# Tuning a Minibinder Against a NERD Domain-Containing Protein, One Design at a Time

The target is a NERD domain-containing protein from Bacillales.

Target sequence: MRKNVWLVRPLPHGTNHMVDFLNSDIIAVGYPVGKNLINHNYSDIRTLLEQFDWEEGVGNVNSFVNVMKRGDIVVVPDDNKKDVYFGEIKSEYVYEESLDIDKKGTGYPHQRRVKWFFDKEPLIRTELPEELKVSMRYPGAIADITKHYNVVNSIIYGEKELELNSSLEDKAMSVLEKLLNSNEEEIRYKAAKTILEKR

Starting binder: MLTKEQIEKIIKAMRKLPKDDDGEFSIDIGEDEDPDYEIEKEEFLEWFSQGPPFKDFLIIFLKKVLGKKNTASQYKEYYKELLEEVEKQ

Predicted starting complex, target first:
Amino acid sequence: MRKNVWLVRPLPHGTNHMVDFLNSDIIAVGYPVGKNLINHNYSDIRTLLEQFDWEEGVGNVNSFVNVMKRGDIVVVPDDNKKDVYFGEIKSEYVYEESLDIDKKGTGYPHQRRVKWFFDKEPLIRTELPEELKVSMRYPGAIADITKHYNVVNSIIYGEKELELNSSLEDKAMSVLEKLLNSNEEEIRYKAAKTILEKR
Amino acid sequence: MLTKEQIEKIIKAMRKLPKDDDGEFSIDIGEDEDPDYEIEKEEFLEWFSQGPPFKDFLIIFLKKVLGKKNTASQYKEYYKELLEEVEKQ
Repeated sequence: MRKNVWLVRPLPHGTNHMVDFLNSDIIAVGYPVGKNLINHNYSDIRTLLEQFDWEEGVGNVNSFVNVMKRGDIVVVPDDNKKDVYFGEIKSEYVYEESLDIDKKGTGYPHQRRVKWFFDKEPLIRTELPEELKVSMRYPGAIADITKHYNVVNSIIYGEKELELNSSLEDKAMSVLEKLLNSNEEEIRYKAAKTILEKR
Repeated sequence: MLTKEQIEKIIKAMRKLPKDDDGEFSIDIGEDEDPDYEIEKEEFLEWFSQGPPFKDFLIIFLKKVLGKKNTASQYKEYYKELLEEVEKQ
């Protein structure tokens, strides 16, 4: 299953909680509506948030609760406009009831556990690839930036792993090309069909 | 579908809102970048492609713009049309 990549801002409920994200190994969104959102779909979330005049957050909360999954990558640009943290989601949606309070400095009960790469050290935003920096200008709390998966994976694991995966694809294509010369007509047909479907 | 002119108008509106408002949606410019960097139409289209996360915000943002008393009346009707078009998408 392909991993997604998410841009997540460390500002749930209007306060910078980057330190809390790092210390508690979490990411979070705000919108403390007094309820655990497990088993709530988009429409259910809209109904709850509308009661608090928080309709702007429905899409973000739905992505956080229902679309993110274990194994997805998170890219968290700190509000200092310089540091960028990289992590991997390690849990399902988790509801932290004690933080379900509409109060400054709290209000981020909707959480997911994260393992931070690089021993919790940030990378420097200005040194990141241009395409990733462009996406970081996104003004919302959460964005799906899965289109940058290869770039982000290279940042985390290095180019060596990407080259190995590409080499396996080249090997697979080479095998298919050899099978075009098989003595068996059915094998030639299947190889040709597989190659043409990949185009 | 949003036109080029409609996109430019939305971007201009986003620039005019005070950056100090708590809870306001704000463009995240890195410390080495021009703080007045002009967002390209292609960047906005990428944001719009996020679907509900951006759309839900944009609807509320446009309603806030329409509710401000200092919005010139000539822009008020235009923002109404923008809001309607965004809601259709």

Everything below, structures and outcomes alike, was computed; nothing was measured in an assay, so whether any of these designs really binds is unknown.

## 1. E43D, P52L, P53Y, F54T

The template, meaning the best design so far, was at first the starting binder. This design made four substitutions in it: E43D in helix 2, and P52L, P53Y and F54T at the start of helix 3. Once they were made, the binder was predicted to grip the target far more loosely than the template did, so the template stayed. In the template, E43 formed a salt bridge with the target's R137, P52 lay against Y42, P53 against G59 and F54 against Y138. The model gave no trustworthy placement for the variant, so its new contacts cannot be read. One plausible factor is F54T, which swapped a large aromatic side chain for a small polar one, but four changes at once leave the cause open.

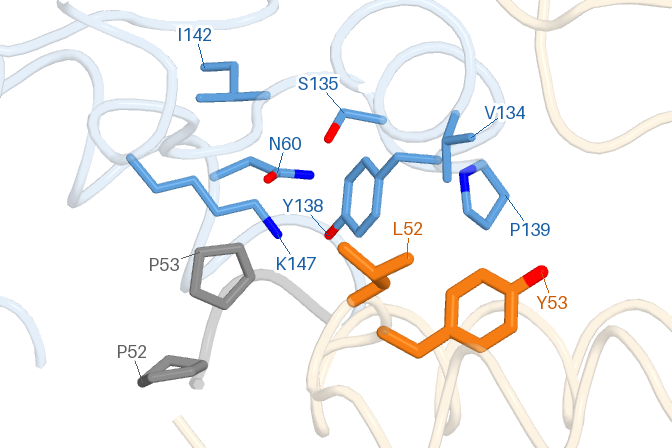
Close-up of P52L and P53Y, the variant laid onto the earlier design's pose, with old side chains gray, new ones orange and target residues N60, V134, S135, Y138, P139, I142 and K147 blue. The close-ups each come from a single predicted structure, whose polar contacts are dashed; the discussion ignores those that don't recur across predictions.

## 2. G30D, E31P

Two neighbors in the loop between helices 1 and 2 changed: G30D and E31P. For the binder in complex with the target, this pair was predicted to be an affinity-reducing change, and the template was kept. G30 had sat only loosely near the target's K81 and R125, and D30 found no lasting contact. E31 had paired backbone to backbone with K81 and lain against K81 and K82; P31 kept only a faint touch on K81. Proline has no backbone N–H to offer, which may have contributed. Nearby, Y37 lost its hydrogen bond to R137, and D28 and I29 came away from that residue too.

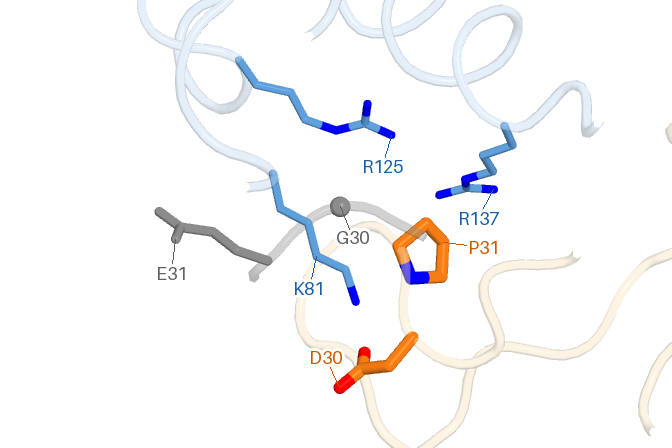
Close-up of E31P and G30D, the old binder laid onto the new pose, with target residues K81, R125 and R137.

## 3. D28A, Q50E

This design combined D28A, in the same loop, with Q50E in helix 2. After these substitutions, the binder was predicted to bind much more loosely, and the template did not change. D28 had been the busiest residue in the loop, with salt bridges to the target's R9, K81 and R125 and backbone hydrogen bonds to R125 and R137. Q50 had hydrogen-bonded to the backbone of D144. The variant had no reliable pose. Alanine cannot supply the lost negative charge, and a glutamate at 50 would bring a second acid near D144; either could have hurt.

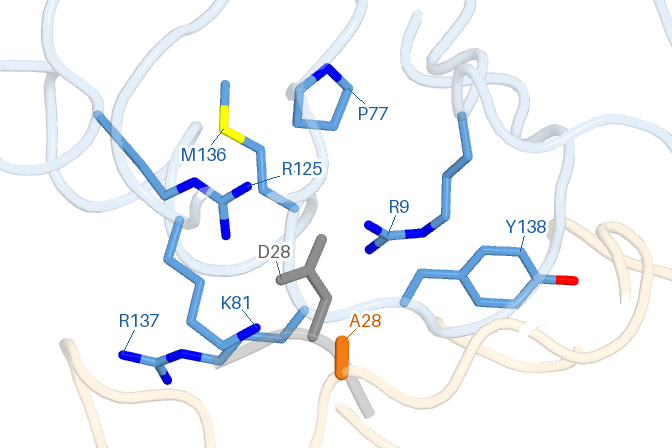
Close-up of D28A, with target residues R9, P77, K81, R125, M136, R137 and Y138.

## 4. D32R, E43R

Here two acids became arginines: D32R in the loop and E43R in helix 2. D32R with E43R on the target: a probable impairment, and a large one by prediction. The template carried on unchanged. D32 had rested against the target's T126, while E43 had lain against V134 and bridged to R137. No dependable pose came out for the variant. The likeliest inference is charge: an arginine at 43 would face the target's own R137, turning attraction into repulsion.

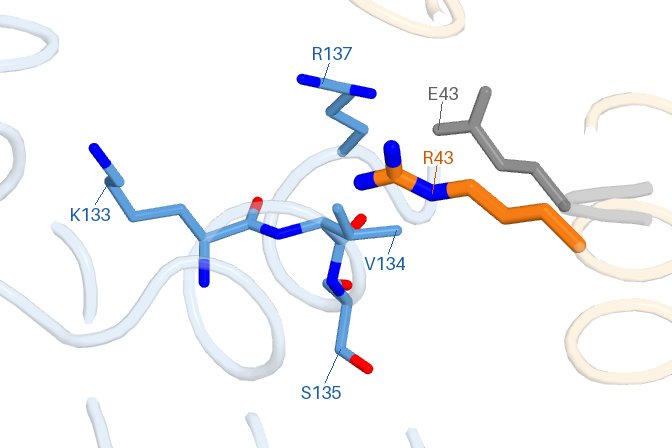
Close-up of E43R, the variant laid onto the earlier design's pose, with target residues K133, V134, S135 and R137.

## 5. I27S, D28L, E46K, Q50S

Four substitutions came together: I27S and D28L in the loop, E46K and Q50S in helix 2. Once they were made, the binder was expected to hold the target far more loosely than the template did, so they were dropped. I27 had made only light contact with the target's R137 and P139. D28 had bridged to R9, K81 and R125, E46 had bridged to K147, and Q50 had bonded to the backbone of D144. The variant's own contacts could not be modelled with any certainty. D28L removed a negative charge from a basic cluster and E46K set lysine against lysine, so lost charge pairing is a reasonable suspicion.

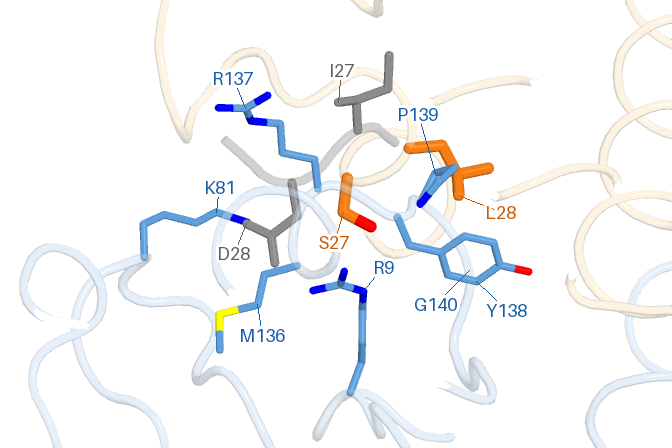
Close-up of D28L and I27S, the variant laid onto the earlier design's pose, with target residues R9, K81, M136, R137, Y138, P139 and G140.

## 6. Q50R, F54H

This design paired Q50R in helix 2 with F54H in helix 3. For the binder in complex with the target, the double variant was predicted to be a strongly affinity-reducing change, and the template remained. Both original residues had lain against the target's Y138; Q50 had also touched A143 and D144 and hydrogen-bonded to the D144 backbone. The computed complex was too uncertain to show what replaced these contacts. Arginine is larger than glutamine and charged, and histidine is more polar than phenylalanine, so either may have suited this patch poorly.

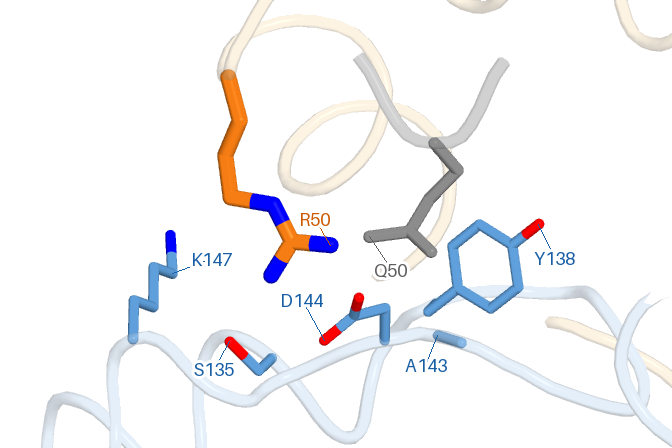
Close-up of Q50R, the variant laid onto the earlier design's pose, with target residues S135, Y138, A143, D144 and K147.

## 7. D28Q, I29E, E31W, W47I

Three loop substitutions, D28Q, I29E and E31W, were joined by W47I in helix 2. After them, the binder was predicted to bind much more loosely, and none was carried forward. D28 had held its salt bridges to the target's R9, K81 and R125, I29 had lain against R137, E31 had paired with the K81 backbone, and W47 had covered R137, Y138 and P139. The new arrangement was not modelled reliably. Glutamine is polar but uncharged, so it could not have replaced the salt bridges of D28; how much the other three changes mattered is unknown.

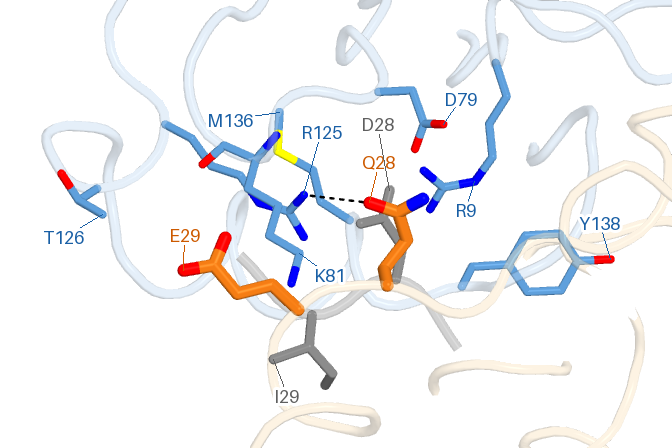
Close-up of D28Q and I29E, with target residues R9, D79, K81, R125, T126, M136 and Y138.

## 8. E33R, E46H

Two more acids were replaced, with E33R in the loop and E46H in helix 2. E33R with E46H on the target: a probable impairment, again predicted to be large. The template held its place. E33 had formed a salt bridge with the target's R137, and E46 one with K147. With no firm pose for the variant, only the losses can be discussed. Arginine would put like charge near R137, and histidine lacks glutamate's negative charge, so both salt bridges were probably forfeited.

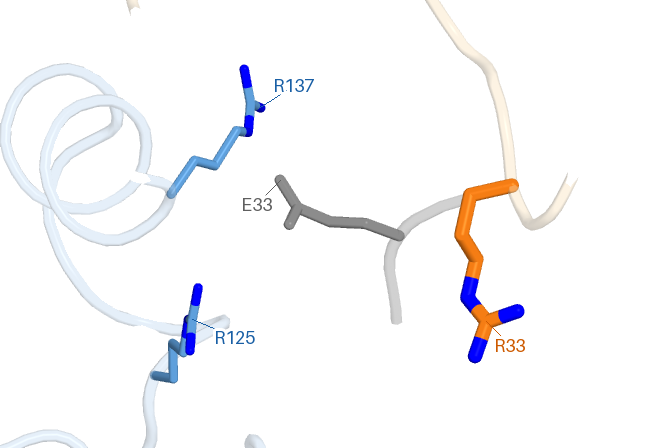
Close-up of E33R, the variant laid onto the earlier design's pose, with target residues R125 and R137.

## 9. Y37F, E43N, E46R, I60K

This design made Y37F in the loop, E43N and E46R in helix 2, and I60K in helix 3. Once these were in place, the binder was predicted to grip the target far more loosely than the template did, and the template was retained. Y37 had hydrogen-bonded to the target's R137, E43 had bridged to R137, E46 had bridged to K147, and I60 had lain against E55 and E56. The variant's contacts were left unresolved. The first three substitutions removed a hydroxyl and two negative charges facing basic residues, a likely cost. I60K is less obviously at fault, since lysine's charge is opposite to that of E55 and E56.

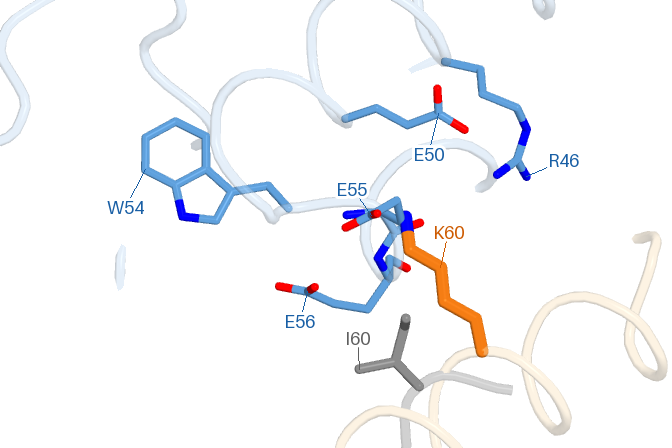
Close-up of I60K, the variant laid onto the earlier design's pose, with target residues R46, E50, W54, E55 and E56.

## 10. P53Y, D56Y

Two tyrosines entered helix 3, through P53Y and D56Y. For the binder in complex with the target, this was predicted to be a strongly affinity-reducing change, so the template was not updated. P53 had touched the target's G59; Y53 lay against E56 instead. D56 had hydrogen-bonded to Y42 and the G59 backbone and bridged to R46, whereas Y56 made no lasting contact. The binder's whole position shifted, and Q50 came away from D144. Losing the aspartate's charge and adding two bulky rings may have forced that move.

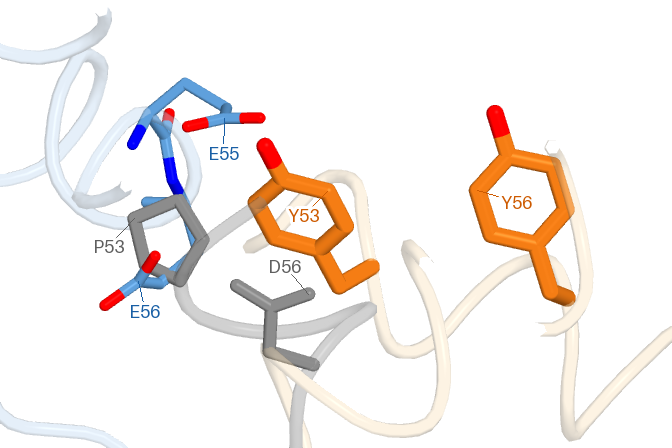
Close-up of P53Y and D56Y, the old binder laid onto the new pose, with target residues E55 and E56.

## 11. D28S, D56S

Two aspartates became serines: D28S in the loop and D56S in helix 3. After these substitutions, the binder was predicted to bind much more loosely, and the template stood. D28 had bridged to the target's R9, K81 and R125, and D56 to R46, with further hydrogen bonds to Y42 and the G59 backbone. The variant could not be placed with confidence. Serine is polar but carries no charge, so the salt bridges at both ends of the interface were probably lost.

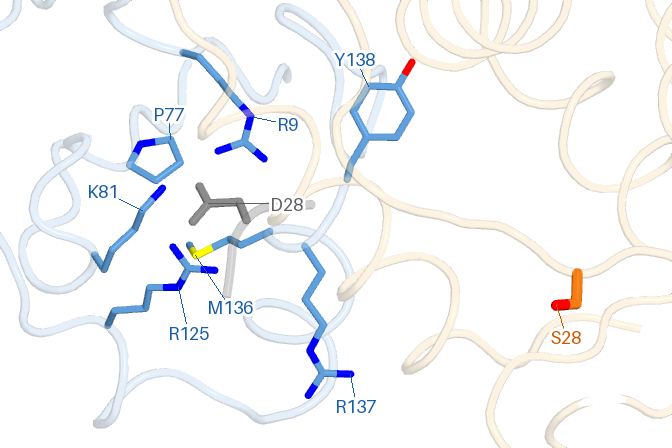
Close-up of D28S, the variant laid onto the earlier design's pose, with target residues R9, P77, K81, R125, M136, R137 and Y138.

## 12. D32L, E43Q

D32L in the loop was combined with E43Q in helix 2. D32L with E43Q on the target: a probable impairment, predicted to be large. The template was left alone. D32 had rested on the target's T126, but L32 only grazed K81. Q43 lay against R137 and hydrogen-bonded to the V134 backbone, yet being neutral it could not keep E43's salt bridge. D28 also lost its backbone hydrogen bonds to R125 and R137. The missing charge at 43 and the disturbed loop are both plausible contributors.

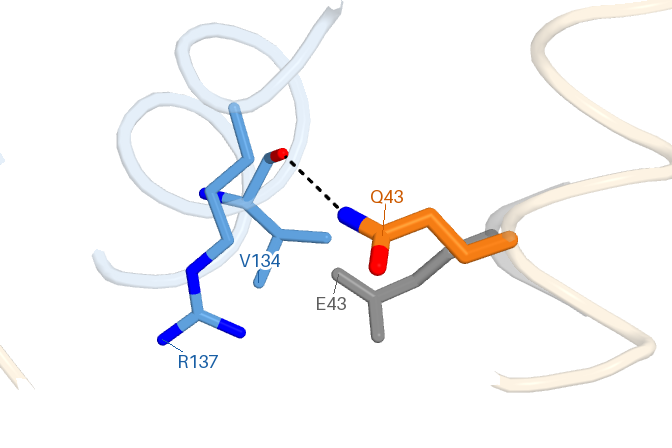
Close-up of E43Q, with target residues V134 and R137.

## 13. F25M, P53L

This design joined F25M in the loop to P53L in helix 3. Once both were made, the binder was predicted to grip the target more loosely than the template did, so neither was kept. F25 had lain against the target's P139 and G140, while M25 only brushed P139. L53 reached more of the target than P53 had, touching G59, N60, I142 and A143, and F57 gained P139. Against that, P52 lost Y42. The contacts do not clearly explain the result.

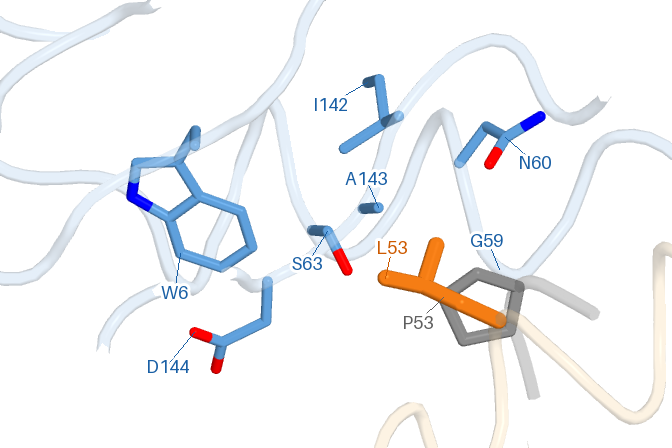
Close-up of P53L, with target residues W6, G59, N60, S63, I142, A143 and D144.

## 14. M14F, D56N

M14F in helix 1 came with D56N in helix 3. For the binder in complex with the target, the pair was predicted to be an affinity-reducing change, and the template persisted. M14 had touched the target's P139; F14 made no lasting contact. N56 kept the hydrogen bond to Y42 but lost the salt bridge to R46 and the hydrogen bond to the G59 backbone. Asparagine is close to aspartate in size but neutral, which fits the loss of the salt bridge.

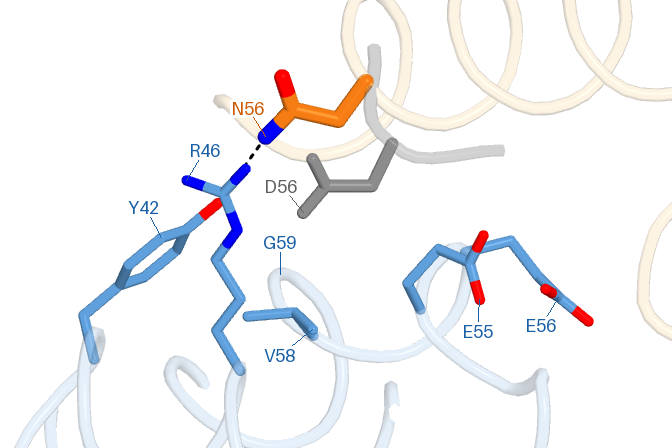
Close-up of D56N, with target residues Y42, R46, E55, E56, V58 and G59.

## 15. P53L, I60G

Both substitutions here were in helix 3: P53L, seen before beside F25M, and I60G. After them, the binder was predicted to bind tighter, and the design became the new template. L53 lay against the target's N60, I142 and A143, where P53 had touched only G59. G60 kept just a faint contact with E56. Elsewhere, K19 bridged to D79, E24 reached L11 and I39 reached R137, while W47 left R137 and D56 left E56. Leucine's greasy side chain beside I142 and A143 is a sensible partial explanation, though I60G came with it.

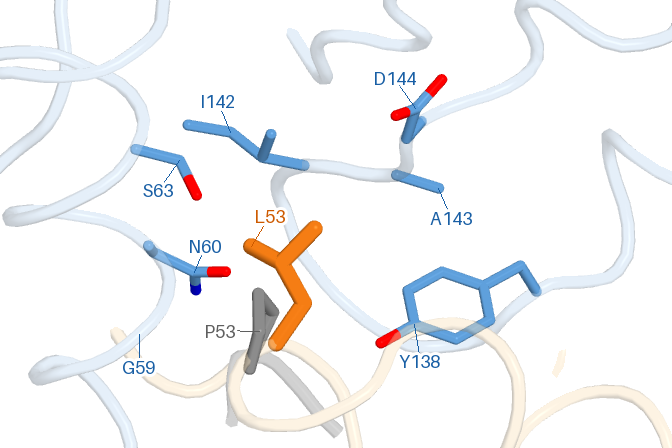
Close-up of P53L, with target residues G59, N60, S63, Y138, I142, A143 and D144.

## 16. D21G, F25M, I29L, E31P

Built on the new template, this design made four loop substitutions: D21G, F25M, I29L and E31P. Together on the target: a probable improvement, by prediction, and all four were carried into the template. D21 had barely met the target's G14, and G21 met nothing. M25 kept F25's contact with E56. L29 sat loosely by K81 and R125 where I29 had lain against R137. P31 gave up the backbone pairing with K81 but lay against K81 and T126. S26 gained a backbone pairing with P139, E24 moved from L11 to Y31, and E33 settled on R137; K19 lost D79, and D28 its backbone pairing with R137. A rearranged loop may be the benefit, but no single substitution can be credited.

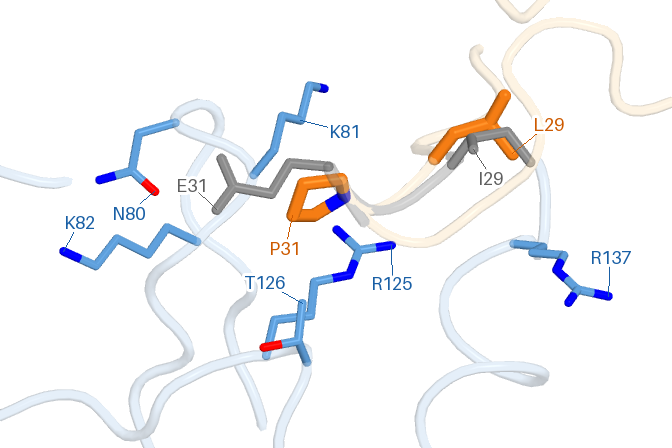
Close-up of E31P and I29L, with target residues N80, K81, K82, R125, T126 and R137.

## 17. L29G, E43K, E46D, F57I

This design changed L29G in the loop, E43K and E46D in helix 2, and F57I in helix 3. Once they were made, the binder was predicted to grip the target more loosely than the template did, and the template was kept. K43 placed a positive charge close to the target's R137, where E43 had formed a salt bridge. D46, one carbon shorter than glutamate, no longer held K147. F57 had lain against P139 and G140; I57 touched its surroundings only lightly. G29 made no lasting contact. Repulsion at 43 is a likely part of the loss.

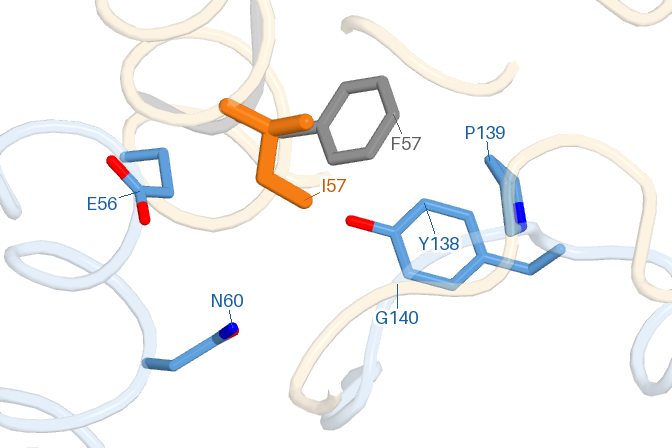
Close-up of F57I, with target residues E56, N60, Y138, P139 and G140.

## 18. G30D, E38Q

Two loop substitutions were made, G30D and E38Q. For the binder in complex with the target, they were predicted to be an affinity-reducing change, so the template was again unchanged. Neither D30 nor Q38 held the target, and E38 had not done so either. The cost appeared nearby: D28 lost its backbone hydrogen bond to the target's R125, and P31 came off K81 and T126. E24 gained P12 and a hydrogen bond to the G30 backbone, which did not make up for it in the prediction. Aspartate at 30 may have disturbed the loop, though E38Q came with it.

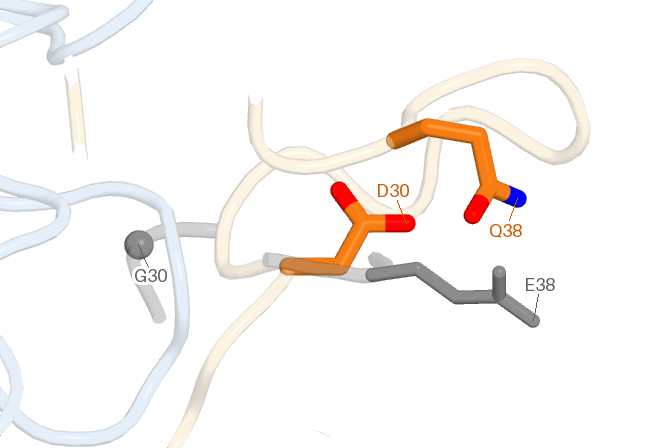
Close-up of G30D and E38Q, the old binder laid onto the new pose, with no target residue close enough to be drawn.

## The best design

The best design was the one from trial 16, carrying D21G, F25M, I29L, E31P, P53L and I60G. It was predicted to bind far better than the starting binder.

Final binder: MLTKEQIEKIIKAMRKLPKDGDGEMSIDLGPDEDPDYEIEKEEFLEWFSQGPLFKDFLIGFLKKVLGKKNTASQYKEYYKELLEEVEKQ

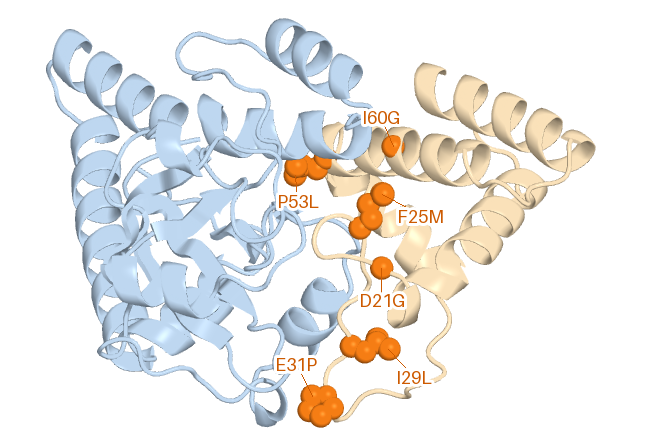
The whole final complex, target pale blue and binder pale orange, with the side chains that differ from the start as orange spheres.

## What this target wants from a binder

The predictions favor acids facing the target's basic residues. D28 served R9, K81 and R125; E33 and E43 served R137; E46 served K147; and D56 served R46 along with Y42 and the G59 backbone. Every design that replaced one of these was predicted to be worse, including those with neutral or shorter stand-ins. Since every one of them carried other substitutions too, the pattern is strong but no single position is proven. Positive side chains at 33, 43 and 46 look especially unwise.

Around the target's Y138 and P139, the predictions favor keeping W47, F54 and F57 large and aromatic, and Q50 neutral and able to hydrogen-bond to the D144 backbone. At 53, leucine suited the patch by I142 and A143 in the best design, though it also appeared in a weaker one; tyrosine appeared only in weaker ones.

The loop calls for more caution. E31P and F25M each appeared in both a weaker and a stronger design, so their value seems to depend on context. G30D appeared twice, both times in a design predicted to be worse, which favors leaving that glycine alone.